# Editing a minibinder against a dioxygenase beta subunit

The binder covered an exposed strand, the loop before it and the helix after it on the beta subunit of an aromatic-ring-hydroxylating dioxygenase from Streptomycetaceae.

Target sequence: MSARPDPVPVEMVFAVTQFLHEESAALDEARYEDWLAVLADDFQYEIPLPVTPESPYAEQYSRSMPLSLESKGSLRFRFERLASDYAWADRPRHFLRHFVSNVRVGPGERPDEWIVRSNVLVARSRTSEPTTLASAGRHDLLRGSARDGFVLASRTVYLDVEVPHASQLIPVY

Starting binder, 63 residues: SYKYLESLKDKFGFDETIEQIKKYVLKNDYTLITSLNEEKGVYEFHVFDINGKEVDYLELEVQ

In the starting complex, the binder's first strand paired with the target's Leu67 and Leu69, while its second helix lay across target residues Ser64, Met65, Pro66 and Leu69. Every structure and binding outcome here was computed, not measured. Each mutant was built on the best design so far, the baseline, and replaced it only if it ranked higher.

## S35Q

Binder Ser35, in the first strand, had no lasting contact with the target. Against the baseline, S35Q likely tied on predicted binding and was not kept. Glutamine found no partner either, which probably explained the tie.

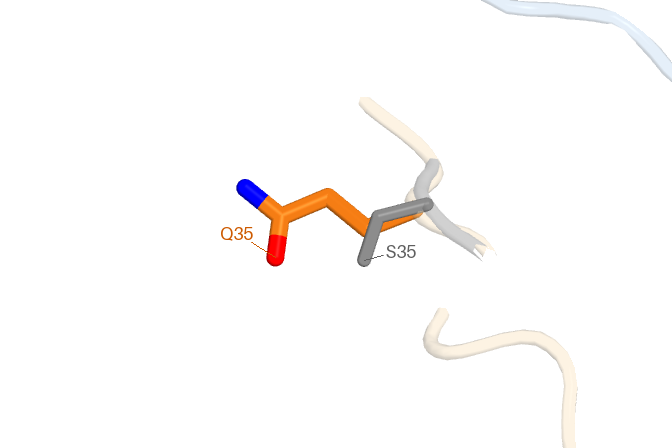
S35Q with no target residue near enough to draw; close-ups show old side chains in gray, new ones in orange and target residues in blue. The close-ups each come from a single predicted structure, whose polar contacts are dashed; the description keeps to bonds found in a majority of the models.

## D29S

Asp29, in a binder loop, hydrogen-bonded to target Ser71 and rested against Gly73. With D29S, predicted binding came out weaker than for the baseline. Serine only grazed target Ser71, Gly73 and Ser74. Though polar, it was probably too short to replace the carboxylate's hydrogen bond.

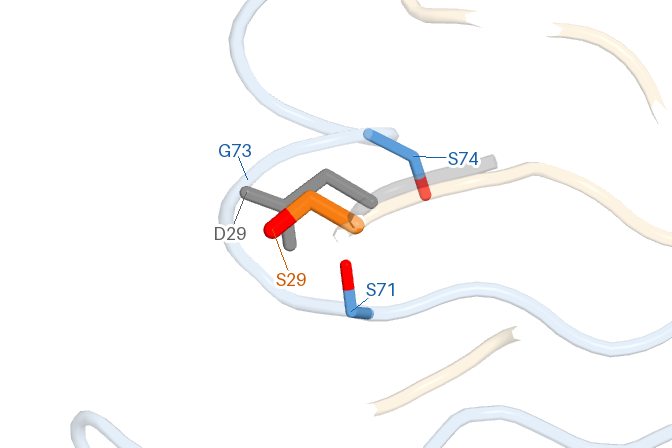
D29S beside target Ser71, Gly73 and Ser74.

## Y30W

The binder's next loop residue, Tyr30, brushed target Leu69, Glu70 and Ser74. Y30W lowered predicted affinity. Tryptophan made the same faint contacts, while binder Val25 lost its packing against target Leu69. The larger ring may have displaced its neighbors without gaining anything itself.

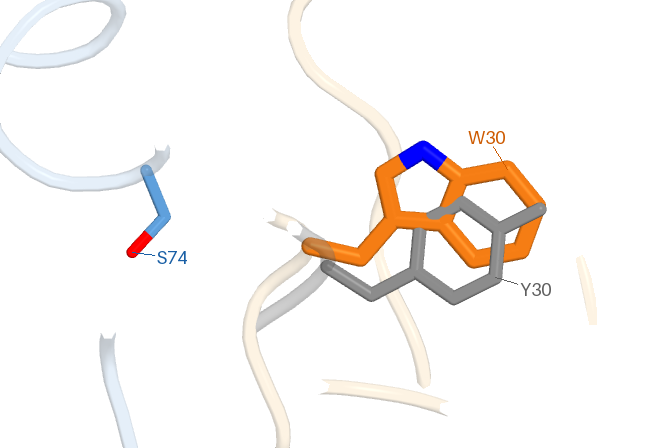
Y30W near target Ser74.

## T31V, T34V and G52D

In the binder's first strand, Thr31 touched and hydrogen-bonded to target Glu70, while Thr34 hydrogen-bonded to the backbones of target Pro66 and Leu67. Loop residue Gly52 sat just within reach of target Arg81. For this mutant, the model expected binding to rise, and it became the baseline.

Val31 still lay against Glu70, without the hydrogen bond. Val34 kept the backbone pairing with Leu67 and traded its bond to Pro66 for packing against target Met65 and Pro66. Asp52 formed a salt bridge with Arg81. Valine retains threonine's strand-friendly branching but replaces the hydroxyl with a methyl, which plausibly suited the nonpolar patch. The new charge pair may also have helped, though no edit was tested alone.

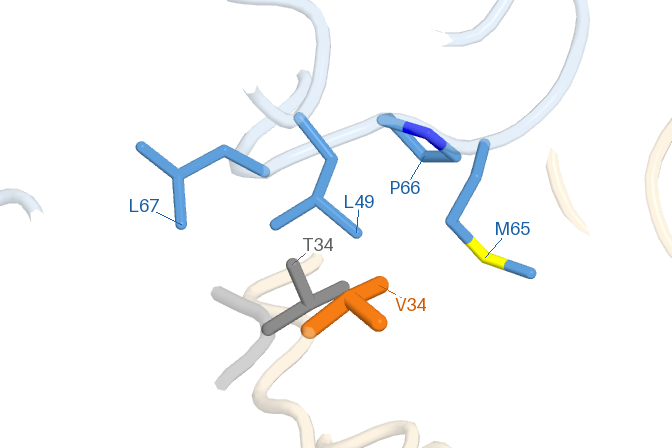
T34V among target Leu49, Met65, Pro66 and Leu67.

## L26A, L32P and F45L

Binder Leu26, in the second helix, contacted target Gln44, Leu69 and Ser71. Leu32 packed against Leu69 and paired with its backbone, and Phe45, in the second strand, touched target Met65. Against the baseline, the mutant likely lost heavily on predicted binding, and no reliable complex emerged. Proline lacks a backbone amide hydrogen and fits strands poorly, making L32P a plausible suspect, but the edits could not be separated.

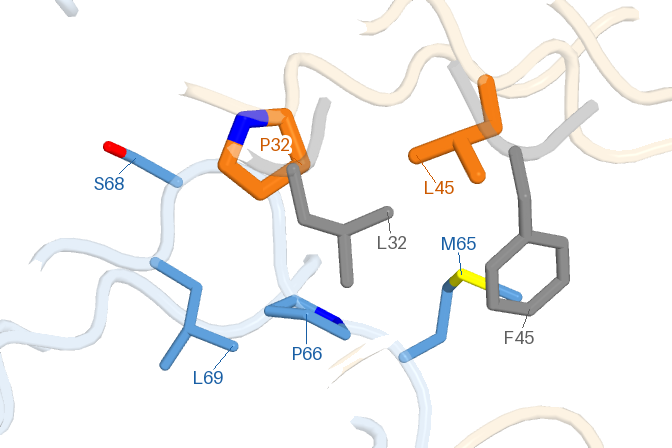
L32P and F45L with target Met65, Pro66, Ser68 and Leu69.

## Y24F, F45N and D52G

Binder Tyr24 had no persistent target contact, Phe45 lay against target Met65, and Asp52 paired with target Arg81. With these edits, predicted binding came out far weaker, and the binder's placement was uncertain. Glycine could not keep the salt bridge, but the starting design had docked with Gly52, so placing polar asparagine beside methionine may have mattered more.

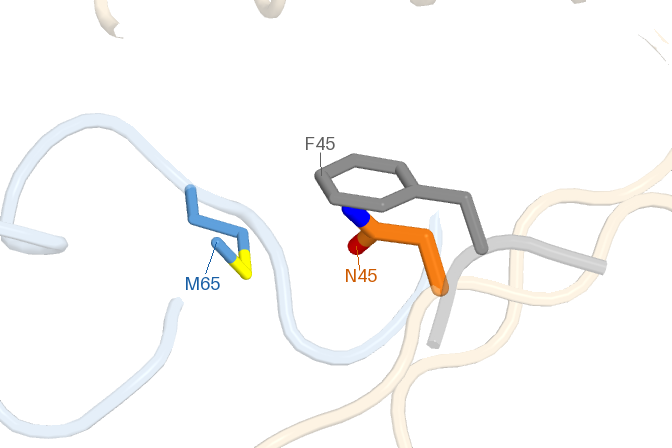
F45N beside target Met65.

## K22Y, L26V and V31M

Lys22, in the binder's second helix, formed a salt bridge with target Glu46, hydrogen-bonded to the Ser64 backbone and packed against Pro66 and Leu69. Binder Leu26 touched target Gln44, Leu69 and Ser71, and Val31 touched target Glu70. The three edits sharply lowered predicted affinity, leaving no trustworthy pose. Tyrosine could not supply lysine's charge, one possible cause among three changes.

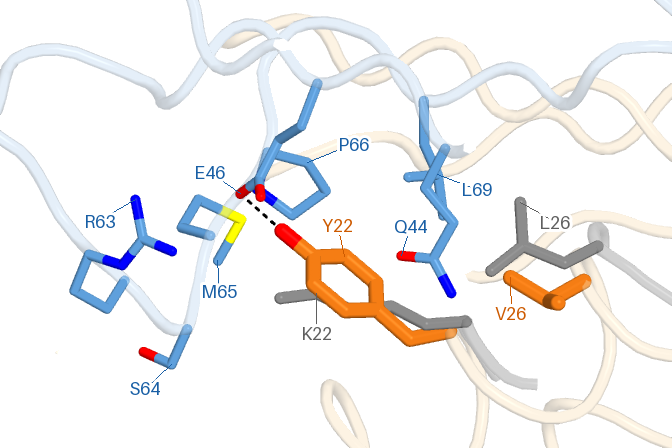
K22Y and L26V near target Gln44, Glu46, Ser64, Pro66 and Leu69.

## Y43M

Tyr43, in the binder's second strand, packed against target Leu49 and Met65. For Y43M, the model expected binding to fall steeply. Methionine reached only Leu49, and binder Val34 also lost touch with Met65. The broad, rigid ring probably held this nonpolar cluster together in a way a flexible chain could not.

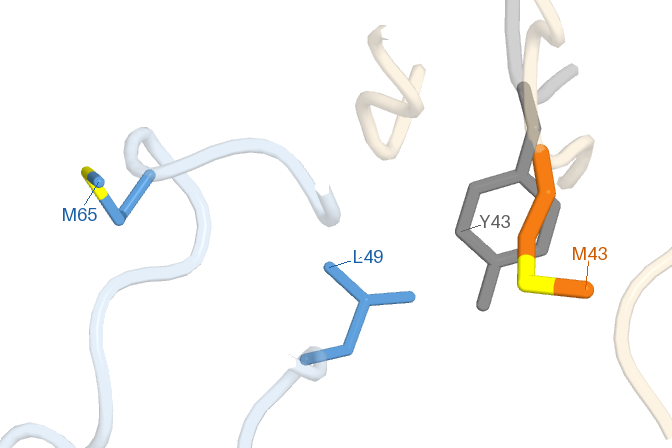
Y43M with target Leu49 and Met65.

## K22W, L32F and I33Y

Binder Lys22 engaged target Glu46, Ser64, Pro66 and Leu69. On the binder's first strand, Leu32 paired with target Leu69 and Ile33 touched target Ser68. Against the baseline, this mutant likely lost by a wide margin in predicted binding, and could not be placed with confidence. Three aromatic rings may have crowded the site, and the lysine's charge was gone too.

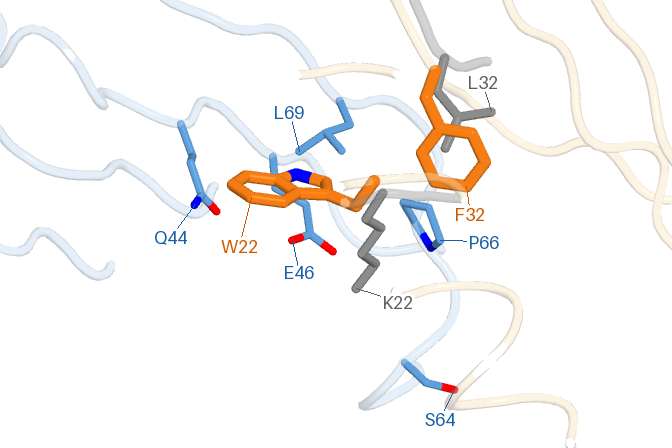
K22W and L32F, laid onto the earlier design's pose, near target Gln44, Glu46, Ser64, Pro66 and Leu69.

## K22A

This edit changed only binder Lys22, with its polar links to target Glu46 and Ser64 and its packing against Pro66 and Leu69. With K22A, predicted binding came out much weaker. Alanine kept only a faint contact with Leu69. Lysine apparently did two jobs: its charged tip bound polar partners while its hydrocarbon stem covered nonpolar surface.

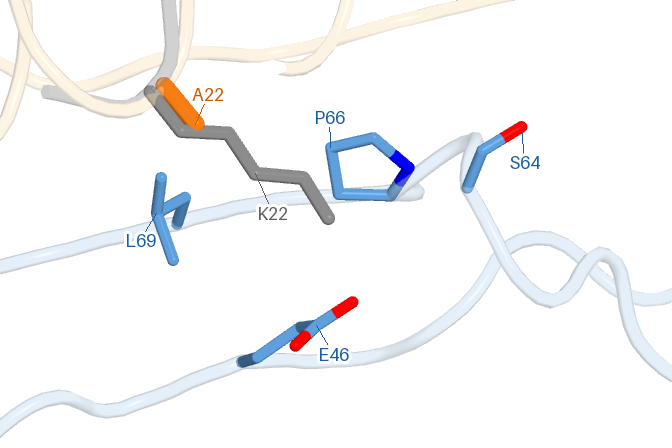
K22A facing target Glu46, Ser64, Pro66 and Leu69.

## F14Y, V25Y and D29L

In the binder's second helix, Phe14 touched target Met65 and Val25 touched target Leu69. Binder Asp29 hydrogen-bonded to target Ser71, next to Gly73. The edits greatly lowered predicted affinity, and no dependable pose remained. Extra bulk at position 25 or the missing hydrogen-bonding group at 29 could have been responsible.

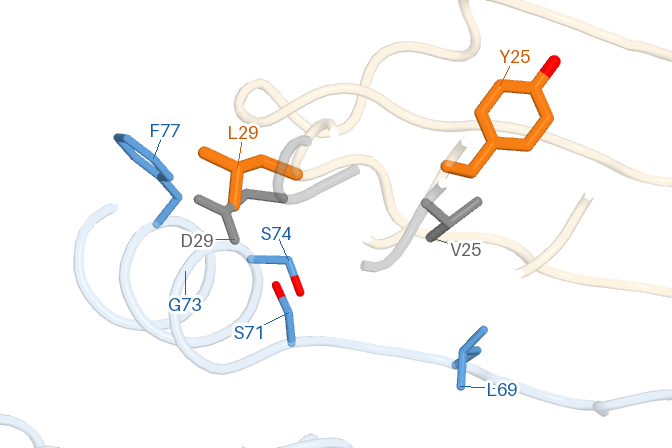
D29L and V25Y near target Leu69, Ser71, Gly73, Ser74 and Phe77.

## L26Q, L32I and F45I

Binder Leu26 spanned target Gln44, Leu69 and Ser71, Leu32 paired with and packed against Leu69, and Phe45 met target Met65. For this mutant, the model expected binding to fall.

Gln26 kept only Gln44. Ile32 preserved the Leu69 contacts and also touched target Pro66, while Ile45 still reached Met65. Elsewhere, binder Asp15 gained a hydrogen bond to target Ser64, and binder Ile33 lost contact with target Ser68. Reduced nonpolar cover at position 26 was a plausible cost, though it was not isolated.

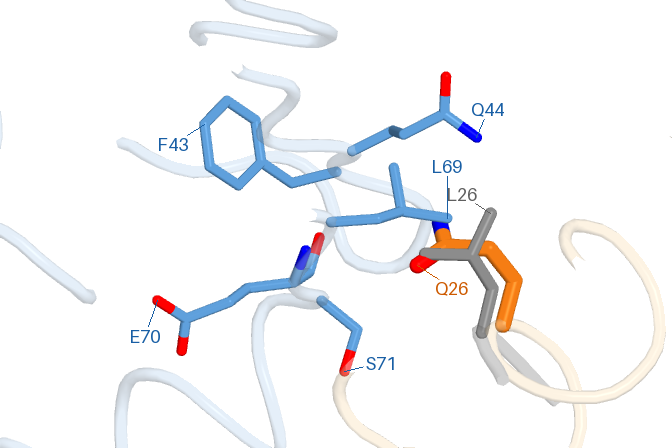
L26Q among target Phe43, Gln44, Leu69, Glu70 and Ser71.

## F45L

Binder Phe45 rested against target Met65. Against the baseline, F45L alone likely won on predicted binding, and it was carried forward.

Leucine kept the Met65 contact, and binder Asp15 recovered the hydrogen bond to target Ser64 that it had made in the starting design. A smaller nonpolar side chain may have let the helix settle better. The previous mutant had gained that bond too, so the bond did not guarantee improvement. F45L had also accompanied L26A and L32P, suggesting that those edits had masked a useful change.

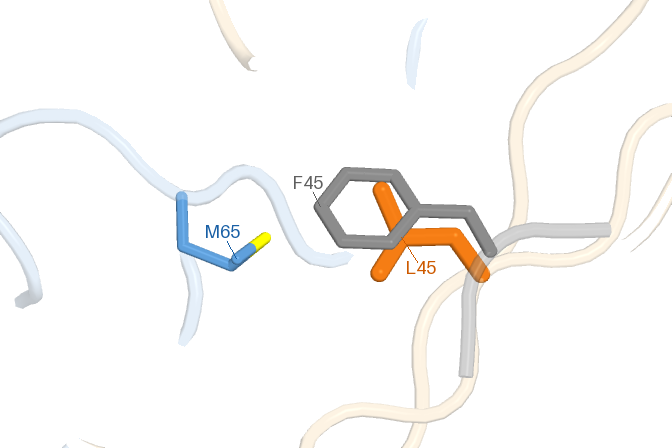
F45L beside target Met65.

## D29L

Binder Asp29 still hydrogen-bonded to target Ser71 and touched Gly73. With D29L alone, predicted binding came out far weaker than for the new baseline. Leucine kept the Gly73 contact but lost the bond, and binder Val25 and Leu32 both stopped packing against target Leu69. Together with D29S, this suggested that aspartate anchored the loop and helped seat its neighbors.

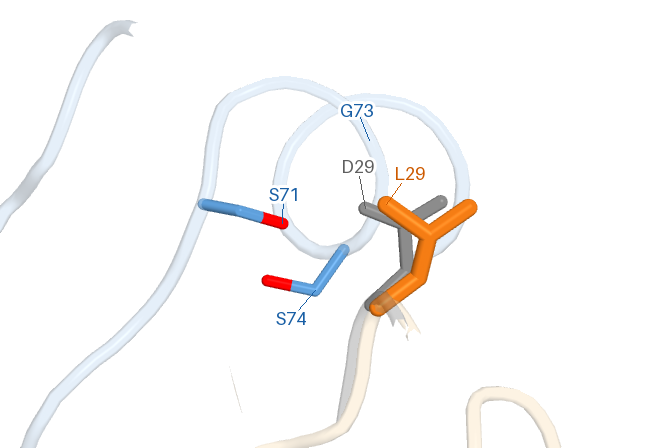
D29L with target Ser71, Gly73 and Ser74.

## F14R, L32G and L60F

In this baseline, binder Phe14 only skimmed target Ser64 and Met65, and Leu60, in the third strand, skimmed Met65. Binder Leu32 packed against target Pro66 and Leu69 and paired with the Leu69 backbone. These edits lowered predicted affinity severely, with no credible docking. Glycine removed a central side chain and may have loosened the strand, although the other edits could have contributed.

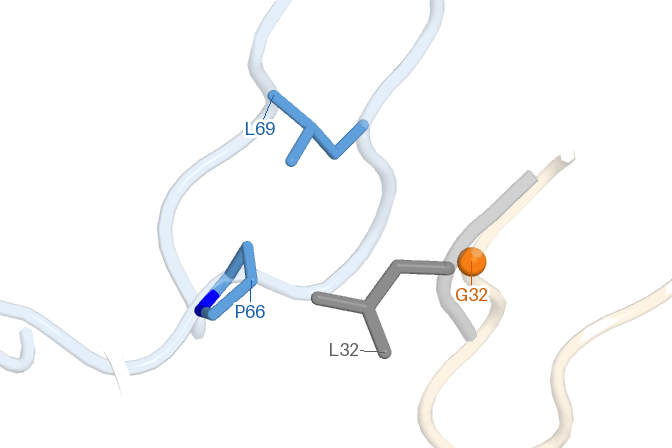
L32G opposite target Pro66 and Leu69.

## K22L, Y30F and V31R

Binder Lys22 held target Glu46, Ser64, Pro66 and Leu69. Binder Tyr30 lightly touched target Leu69, Glu70 and Ser74, and Val31 lay against Glu70. For this mutant, the model expected binding to fall.

Leu22 retained the packing but neither polar link, and Phe30 made the same light contacts as tyrosine. Arg31 formed a salt bridge with Glu70 but came close to the like charge of target Arg78, while binder Asp52 lost its bridge to target Arg81. The new charge pair apparently could not offset the combined costs.

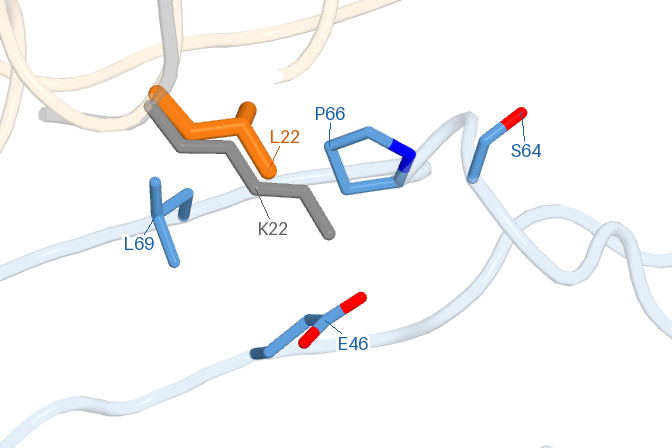
K22L facing target Glu46, Ser64, Pro66 and Leu69.

## The final design

The best design carried T31V, T34V, F45L and G52D. Its predicted binding was far better than the starting binder's, and its interface was modelled with confidence.

Final binder: SYKYLESLKDKFGFDETIEQIKKYVLKNDYVLIVSLNEEKGVYELHVFDINDKEVDYLELEVQ

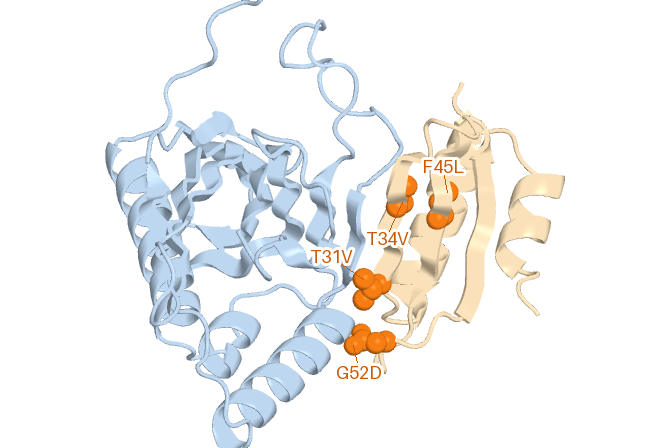
The final complex, with the target in pale blue, the binder in pale orange and side chains that differ from the start as orange spheres.

## What this target wants

The predictions favored a binder strand paired with target Leu67 and Leu69 through positions 34 and 32, surrounded by close nonpolar packing. Binder Val25, Leu26 and Leu32 covered Leu69, while Ile18, Val34, Tyr43 and Leu45 surrounded target Met65. Single edits supported an aromatic ring over methionine at 43, and leucine over phenylalanine at 45.

The strongest polar preferences were lysine at 22, reaching target Glu46 and Ser64, and aspartate at 29, bonded to target Ser71. Aspartate at 52, opposite target Arg81, and the valines at 31 and 34 were supported only as a group.

The predictions disfavored replacing Lys22 or Asp29 and enlarging Tyr30 to tryptophan. Less certainly, because other edits accompanied them, they argued against proline or glycine at 32, smaller or polar residues at 26, asparagine at 45, and a positive charge at 31 near target Arg78.